An arginine on a strand of the target, a PKD domain-containing protein from Microbacterium, offers a binder both a backbone to pair with and a positive charge to match. Our starting partner is a 63-residue minibinder. Every structure and outcome here is computed, so even plausible effects on binding remain unmeasured.

Target sequence: MSLLPQATIADVASFAPQPAALSSQPAGFAVAGLPVDFEIAAPQHIAAGTLFELPVTVRFTAEDVVIAPGDGSTLSVAGNARTPASHVYRSRGRFVATATVRYRAEVDLGRGWRPVAGLLDIPTAGYPIEVLEARGTLVDRACNEPPSGPGC

Starting binder: GRYYVSAKDEKEFQEIYNEVMELSKNKFLGLDEFVEKLNEVAKRRGYDKEKPENEEAFEVEEV

This is the structural model for those sequences.
Amino acid sequence: MSLLPQATIADVASFAPQPAALSSQPAGFAVAGLPVDFEIAAPQHIAAGTLFELPVTVRFTAEDVVIAPGDGSTLSVAGNARTPASHVYRSRGRFVATATVRYRAEVDLGRGWRPVAGLLDIPTAGYPIEVLEARGTLVDRACNEPPSGPGC
Amino acid sequence: GRYYVSAKDEKEFQEIYNEVMELSKNKFLGLDEFVEKLNEVAKRRGYDKEKPENEEAFEVEEV
């Protein structure tokens, strides 16, 4: 009787989920010096098919998420984190944030779940963020009278 | 465009900003909606202030 082959990350990569979507609060922008919260949904993904000419079920679970806000910083959160990843951009500009979800995989060839060694890295699409500048100023009280003037 | 939010200083503006961040969790507000919320919070905080001749504000300018 032959031994079953050990599945590798490469063997299961074709079962992987589509890339997760990176989003933020506020959506699509940040204010320099103030926090923006990044969010990713990477729920457990289960797929069925054929591996080694046998019926297989594969499940992927996010181990962690690495976020690159596009300003040279790096953030890392656990895959099961319940809080958003907070970031502060230091200067105005246009940035593209990306993230990489690192999945652990398990396979079931009919005898229960078995871990697959290693992680599968799946990057998100780029997420454009416009970083704005806020600065203190004085406005004329007459702005409260119709018609409103500039700076109101 | 340009946006204005009433706040007496940078610390109060940051407090207003953080309050909106807390109030809008899981809502993913874009710029216009977020500024609308900033102004709502600012008005709530500002209606009890002494009335100066000029009002402090924070200008937010798009790139």

That arginine is R135. The binder's second strand pairs with the target along E133 to V139, while its helices cover a largely nonpolar patch that includes the target's P26, F29, V31 and L34. Each swap is made in the binder and compared with the reference, the best design so far.

What happens with F to L at position 58, in the second strand?

Prediction: The swap is disfavored by the calculation. The ring lies against the target's R135 and G136, whereas leucine only grazes that stretch, and the binder's V63 loses hold of target E130. Reduced surface contact may be the cost.

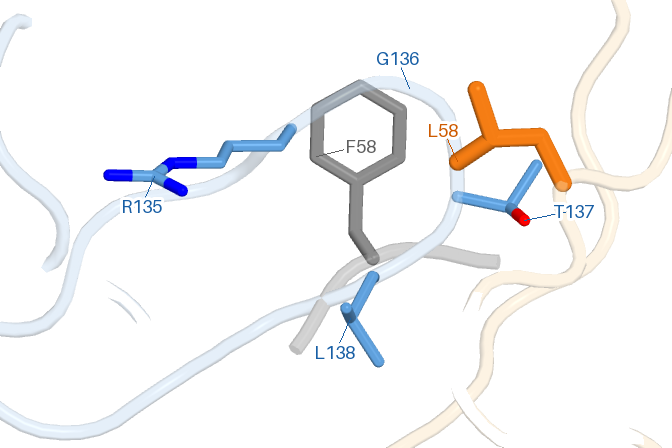
F to L at 58 near target R135 to L138, with the old binder overlaid on the new pose; the old side chain is gray, the new orange and the target blue. Here and below, any dashes link polar atoms that lie close in one sampled model; the text goes by what most predictions agree on, which may be fewer bonds.

How about E to D at position 53, in a loop?

Prediction: The calculation is indifferent. Glutamate only brushes the target's R141, so little is lost when the shorter aspartate makes no lasting contact.

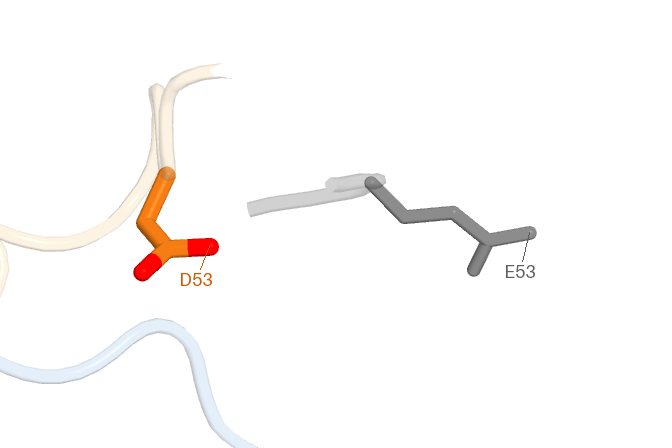
E to D at 53, overlaid, with no target residue close enough to draw.

What does A to V at position 57 do?

Prediction: It makes no real difference. This strand residue keeps its backbone hydrogen bond to target T137, and the larger side chain reaches target V139 without evident reward.

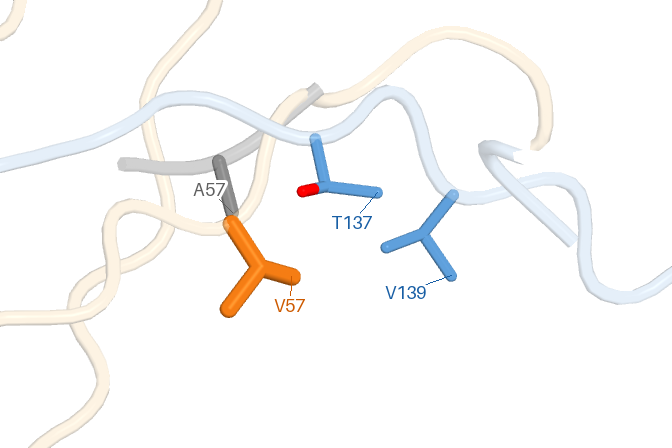
A to V at 57, with target T137 and V139.

And F to L at position 28, between the helices?

Prediction: The design holds level. The ring touches the target's S23, S24 and E39, while leucine leans on Q25 instead, apparently an adequate substitute.

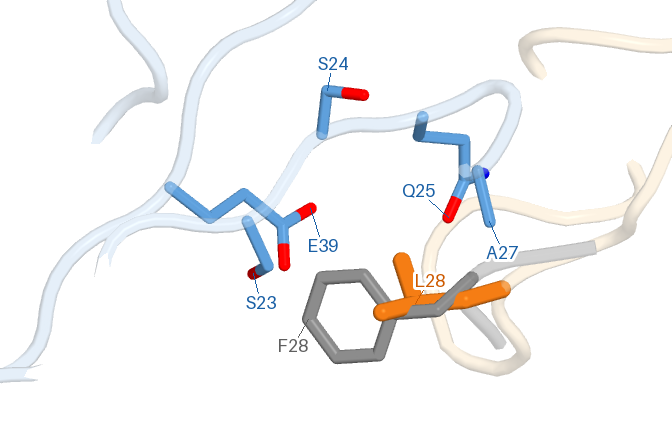
F to L at 28, with target S23, S24, Q25, A27 and E39.

What follows from F to Q at position 58?

Prediction: The calculation disfavors it. Polar glutamine keeps no steady hold on the target's R135 and G136. The binder shifts, and its A57 loses the backbone bond to target T137, suggesting that the ring helps seat the strand.

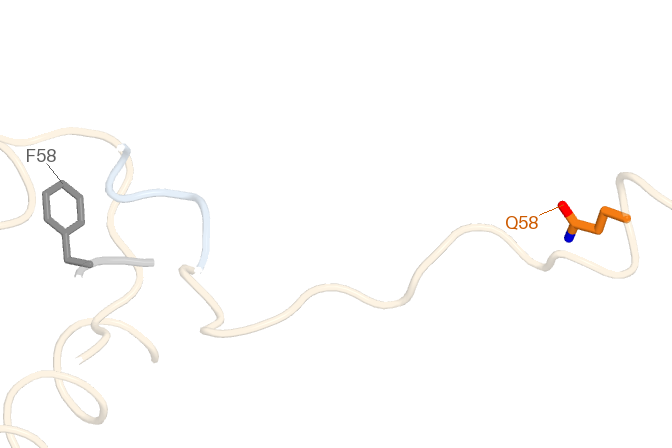
F to Q at 58, overlaid, with no target residue in drawing range.

What about V to S at position 63, the binder's tip?

Prediction: Neither residue is preferred. The backbone bond to target E130 survives, and serine trades valine's packing there for another hydrogen bond, seemingly an even exchange.

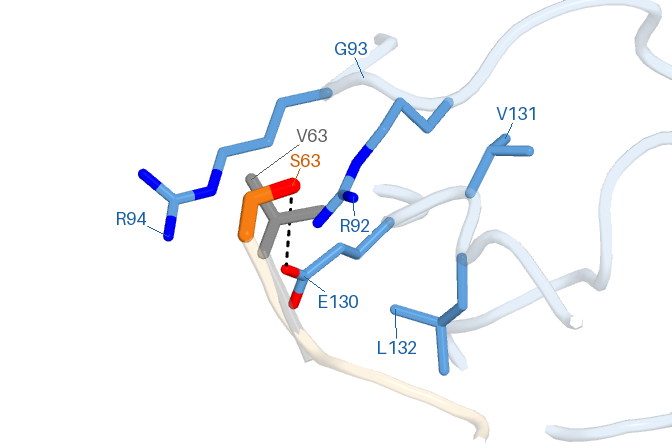
V to S at 63, with target R92 to R94 and E130 to L132.

How does V to L at position 60, in the second strand, fare?

Prediction: This design is favored by the calculation and becomes the reference. Valine rests on the target's L132, whereas leucine reaches V31 and A134. The longer side chain probably fills the nonpolar space between them better. The binder's V63 also gains contact with target R94.

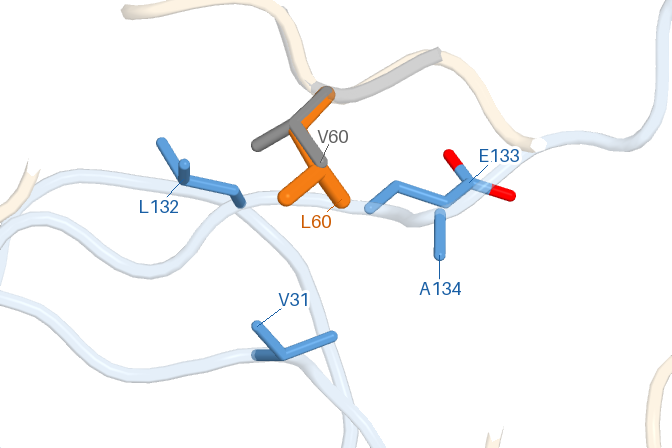
V to L at 60, with target V31, L132, E133 and A134.

With L60 in place, what comes of E to Y at position 53?

Prediction: The outcome is about the same. Glutamate skims the target's D140 and tyrosine skims R141, so neither engages much surface.

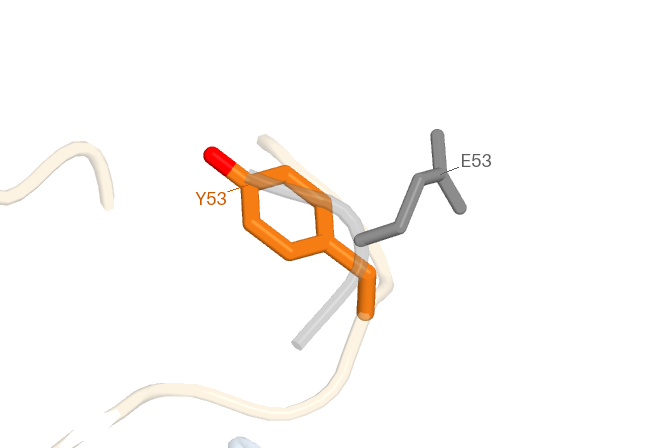
E to Y at 53, overlaid, with no target residue near enough to show.

Where does F to Y at position 58 leave us?

Prediction: Level with the reference. Both rings cover the target's A134, R135 and G136, and the added hydroxyl finds no new partner.

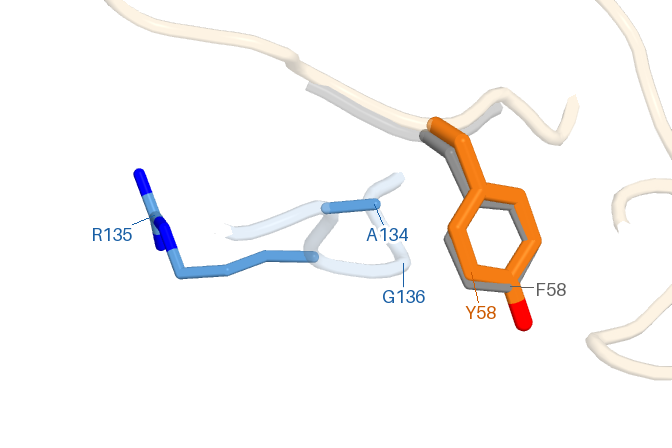
F to Y at 58, with target A134, R135 and G136.

What is the effect of E to R at position 62, in the tail?

Prediction: The calculation has no preference. Glutamate sits near the like charge of target E130, while arginine forms a salt bridge with it and a backbone bond to target R92. Perhaps water weakens such charge effects at the interface's edge.

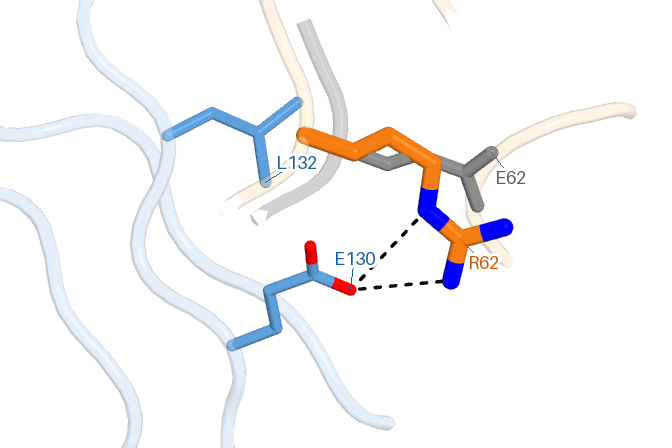
E to R at 62, with target E130 and L132.

And F to I at position 58?

Prediction: Little changes. Isoleucine gives up the target's G136 but stays against A134 and R135, so a ring is not essential. Its branched shape suits strands, which might explain why it fares differently from leucine, though leucine was tested before L60 arrived.

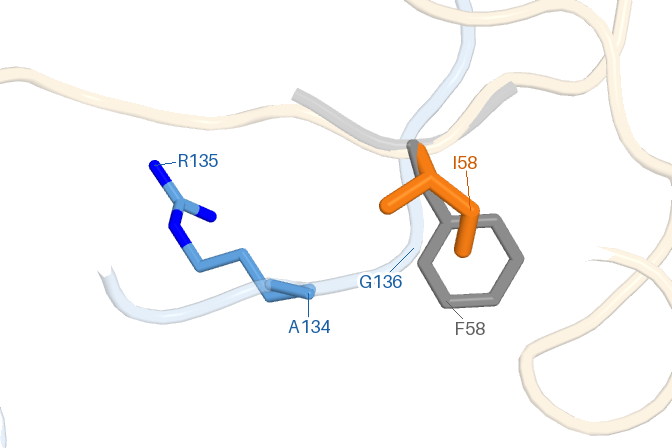
F to I at 58, with target A134, R135 and G136.

What happens with L to W at position 31, in the second helix?

Prediction: Tryptophan is disfavored. It keeps leucine's contacts with the target's F29 and L132 and adds P26, but the binder's F34 loses target F29, and its F28 loses target S24 and E39. The bulky ring seems to displace its neighbors.

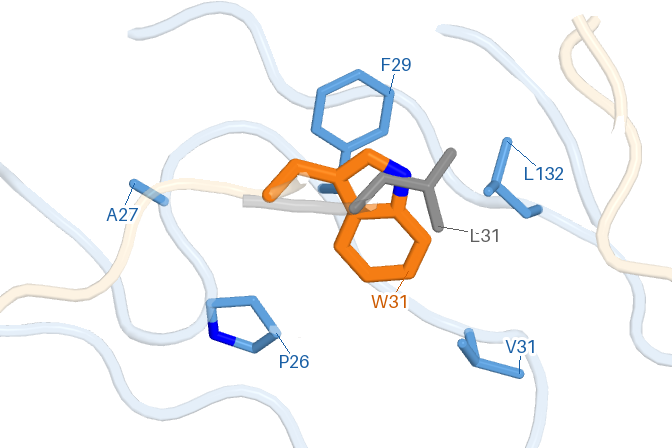
L to W at 31, with target P26, A27, F29, V31 and L132.

How about N to H at position 26, in the loop after the first helix?

Prediction: The calculation treats them alike. Asparagine lightly touches the target's Q25 and E39, and histidine hydrogen-bonds to E39. That bond may merely replace one with water.

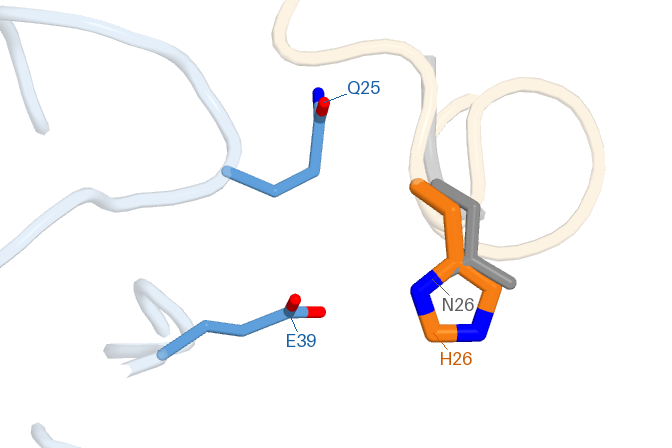
N to H at 26, with target Q25 and E39.

What does Y to E at position 4, in the first strand, do?

Prediction: The swap is disfavored. Tyrosine lies across the target's T137 and V139, and glutamate holds neither. The binder's A57 and F58 also lose some packing, so the ring plausibly supports the neighboring strand too.

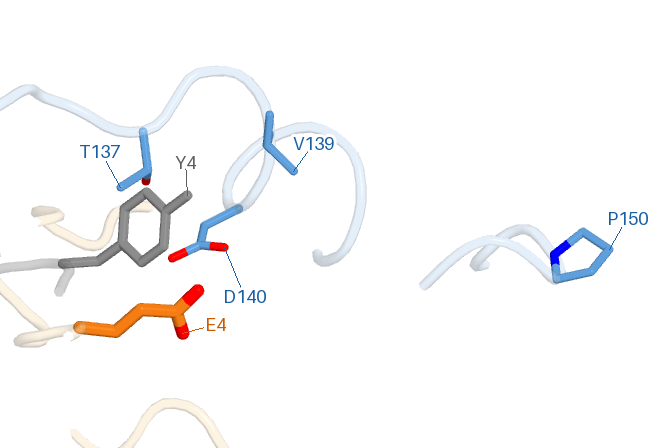
Y to E at 4, with target T137, V139, D140 and P150.

What comes of F to P at position 28?

Prediction: The design stays roughly even. Proline retains contact with the target's Q25 but lets go of S24 and E39. As with leucine, this loop seems to manage without an aromatic ring.

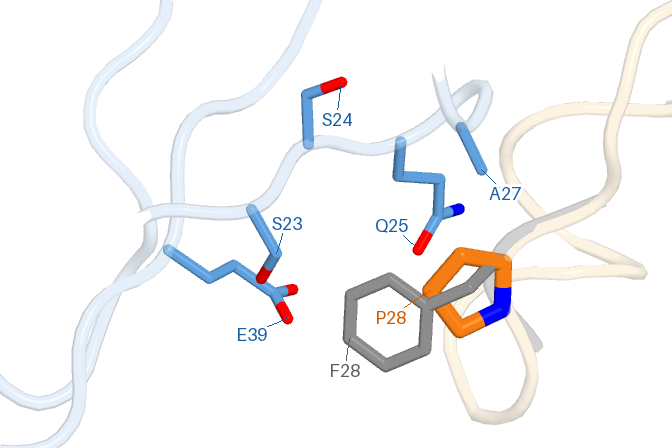
F to P at 28, with target S23, S24, Q25, A27 and E39.

And E to D at position 50, in the loop before the second strand?

Prediction: The calculation favors it, and it becomes the reference. Neither residue has a steady target contact. Elsewhere, the binder's M21 gains target D37 and its V63 gains target R92, while its Y4 and A57 lose target V139. These contacts do not clearly explain the result.

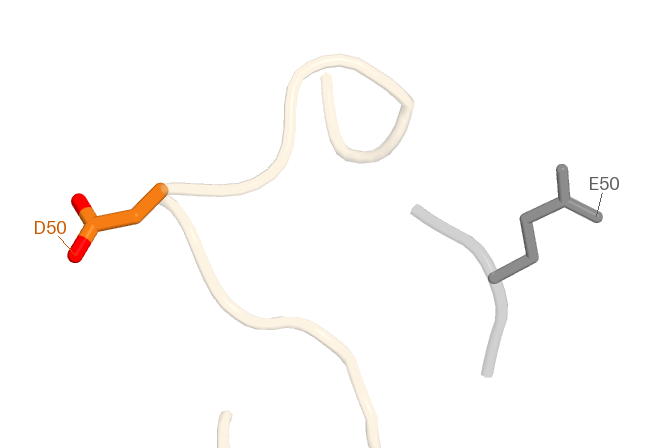
E to D at 50, overlaid, with no target residue close enough to draw.

With D50 and L60 present, how does E to Y at position 53 fare?

Prediction: This time it is disfavored. Glutamate has no lasting contact, tyrosine just grazes the target's V139 and R141, and the binder's V63 loses target R92. The swap was neutral earlier, so the surrounding loop may matter, but the cause is unclear.

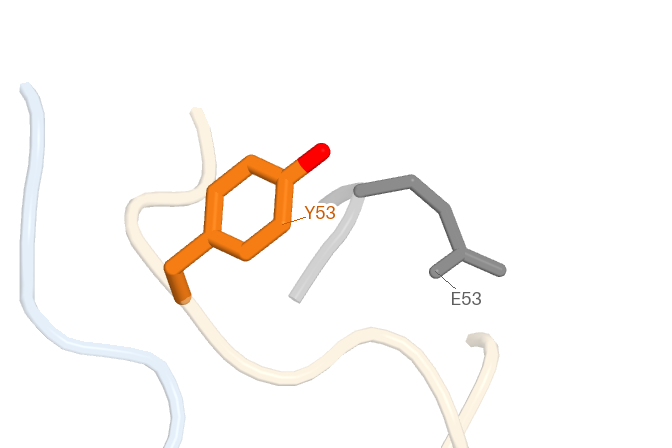
E to Y at 53 beside no drawn target residue, with the old binder overlaid.

What follows from E to D at position 62?

Prediction: Aspartate is disfavored by the calculation. It keeps the backbone bond to target R92 but now presses against the like-charged target E130, and the binder's L60 loses target V31. Either change could contribute.

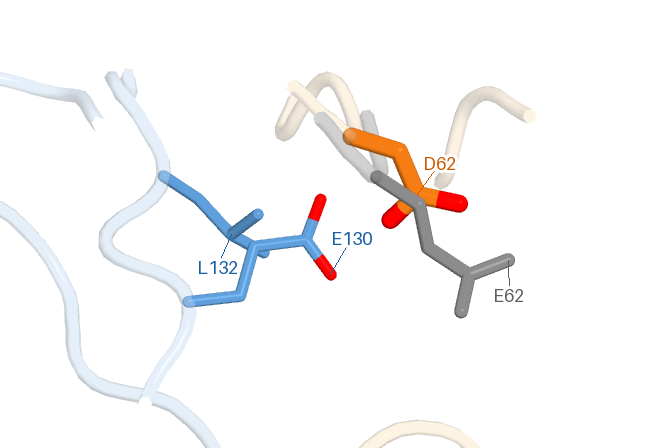
E to D at 62, with target E130 and L132.

The best design overall carries V to L at position 60 and E to D at position 50. The calculation strongly favors it over the start and models its interface with confidence.

Final binder: GRYYVSAKDEKEFQEIYNEVMELSKNKFLGLDEFVEKLNEVAKRRGYDKDKPENEEAFELEEV

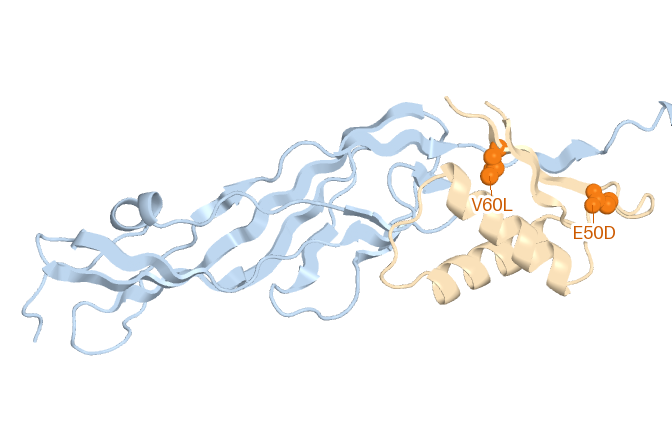
The final complex, with the target pale blue, the binder pale orange and the changed side chains as orange spheres.

What, then, does this target want? The predictions favor a binder strand paired with the target's R135 to V139, with binder E59 and E61 matching the charge of R135. They also retain nonpolar cover from binder F13, Y17, M21 and F34 over the target's P26, F29, V31 and L34, although none of these charged or covering residues was varied.

Among the binder positions tested, the predictions favor leucine at 60 to reach target V31 and A134, tyrosine at 4 against target T137, and leucine at 31 against target F29 and L132. Position 58 accepts phenylalanine, tyrosine or isoleucine, and aspartate is preferred at 50 for uncertain reasons. Positions 26, 28, 57 and 63 tolerate the swaps tried, and extra polar bonds at the edges earn little. The choices to avoid, by these calculations, are leucine or glutamine at 58, tryptophan at 31, glutamate at 4, aspartate at 62 and, once D50 is present, tyrosine at 53.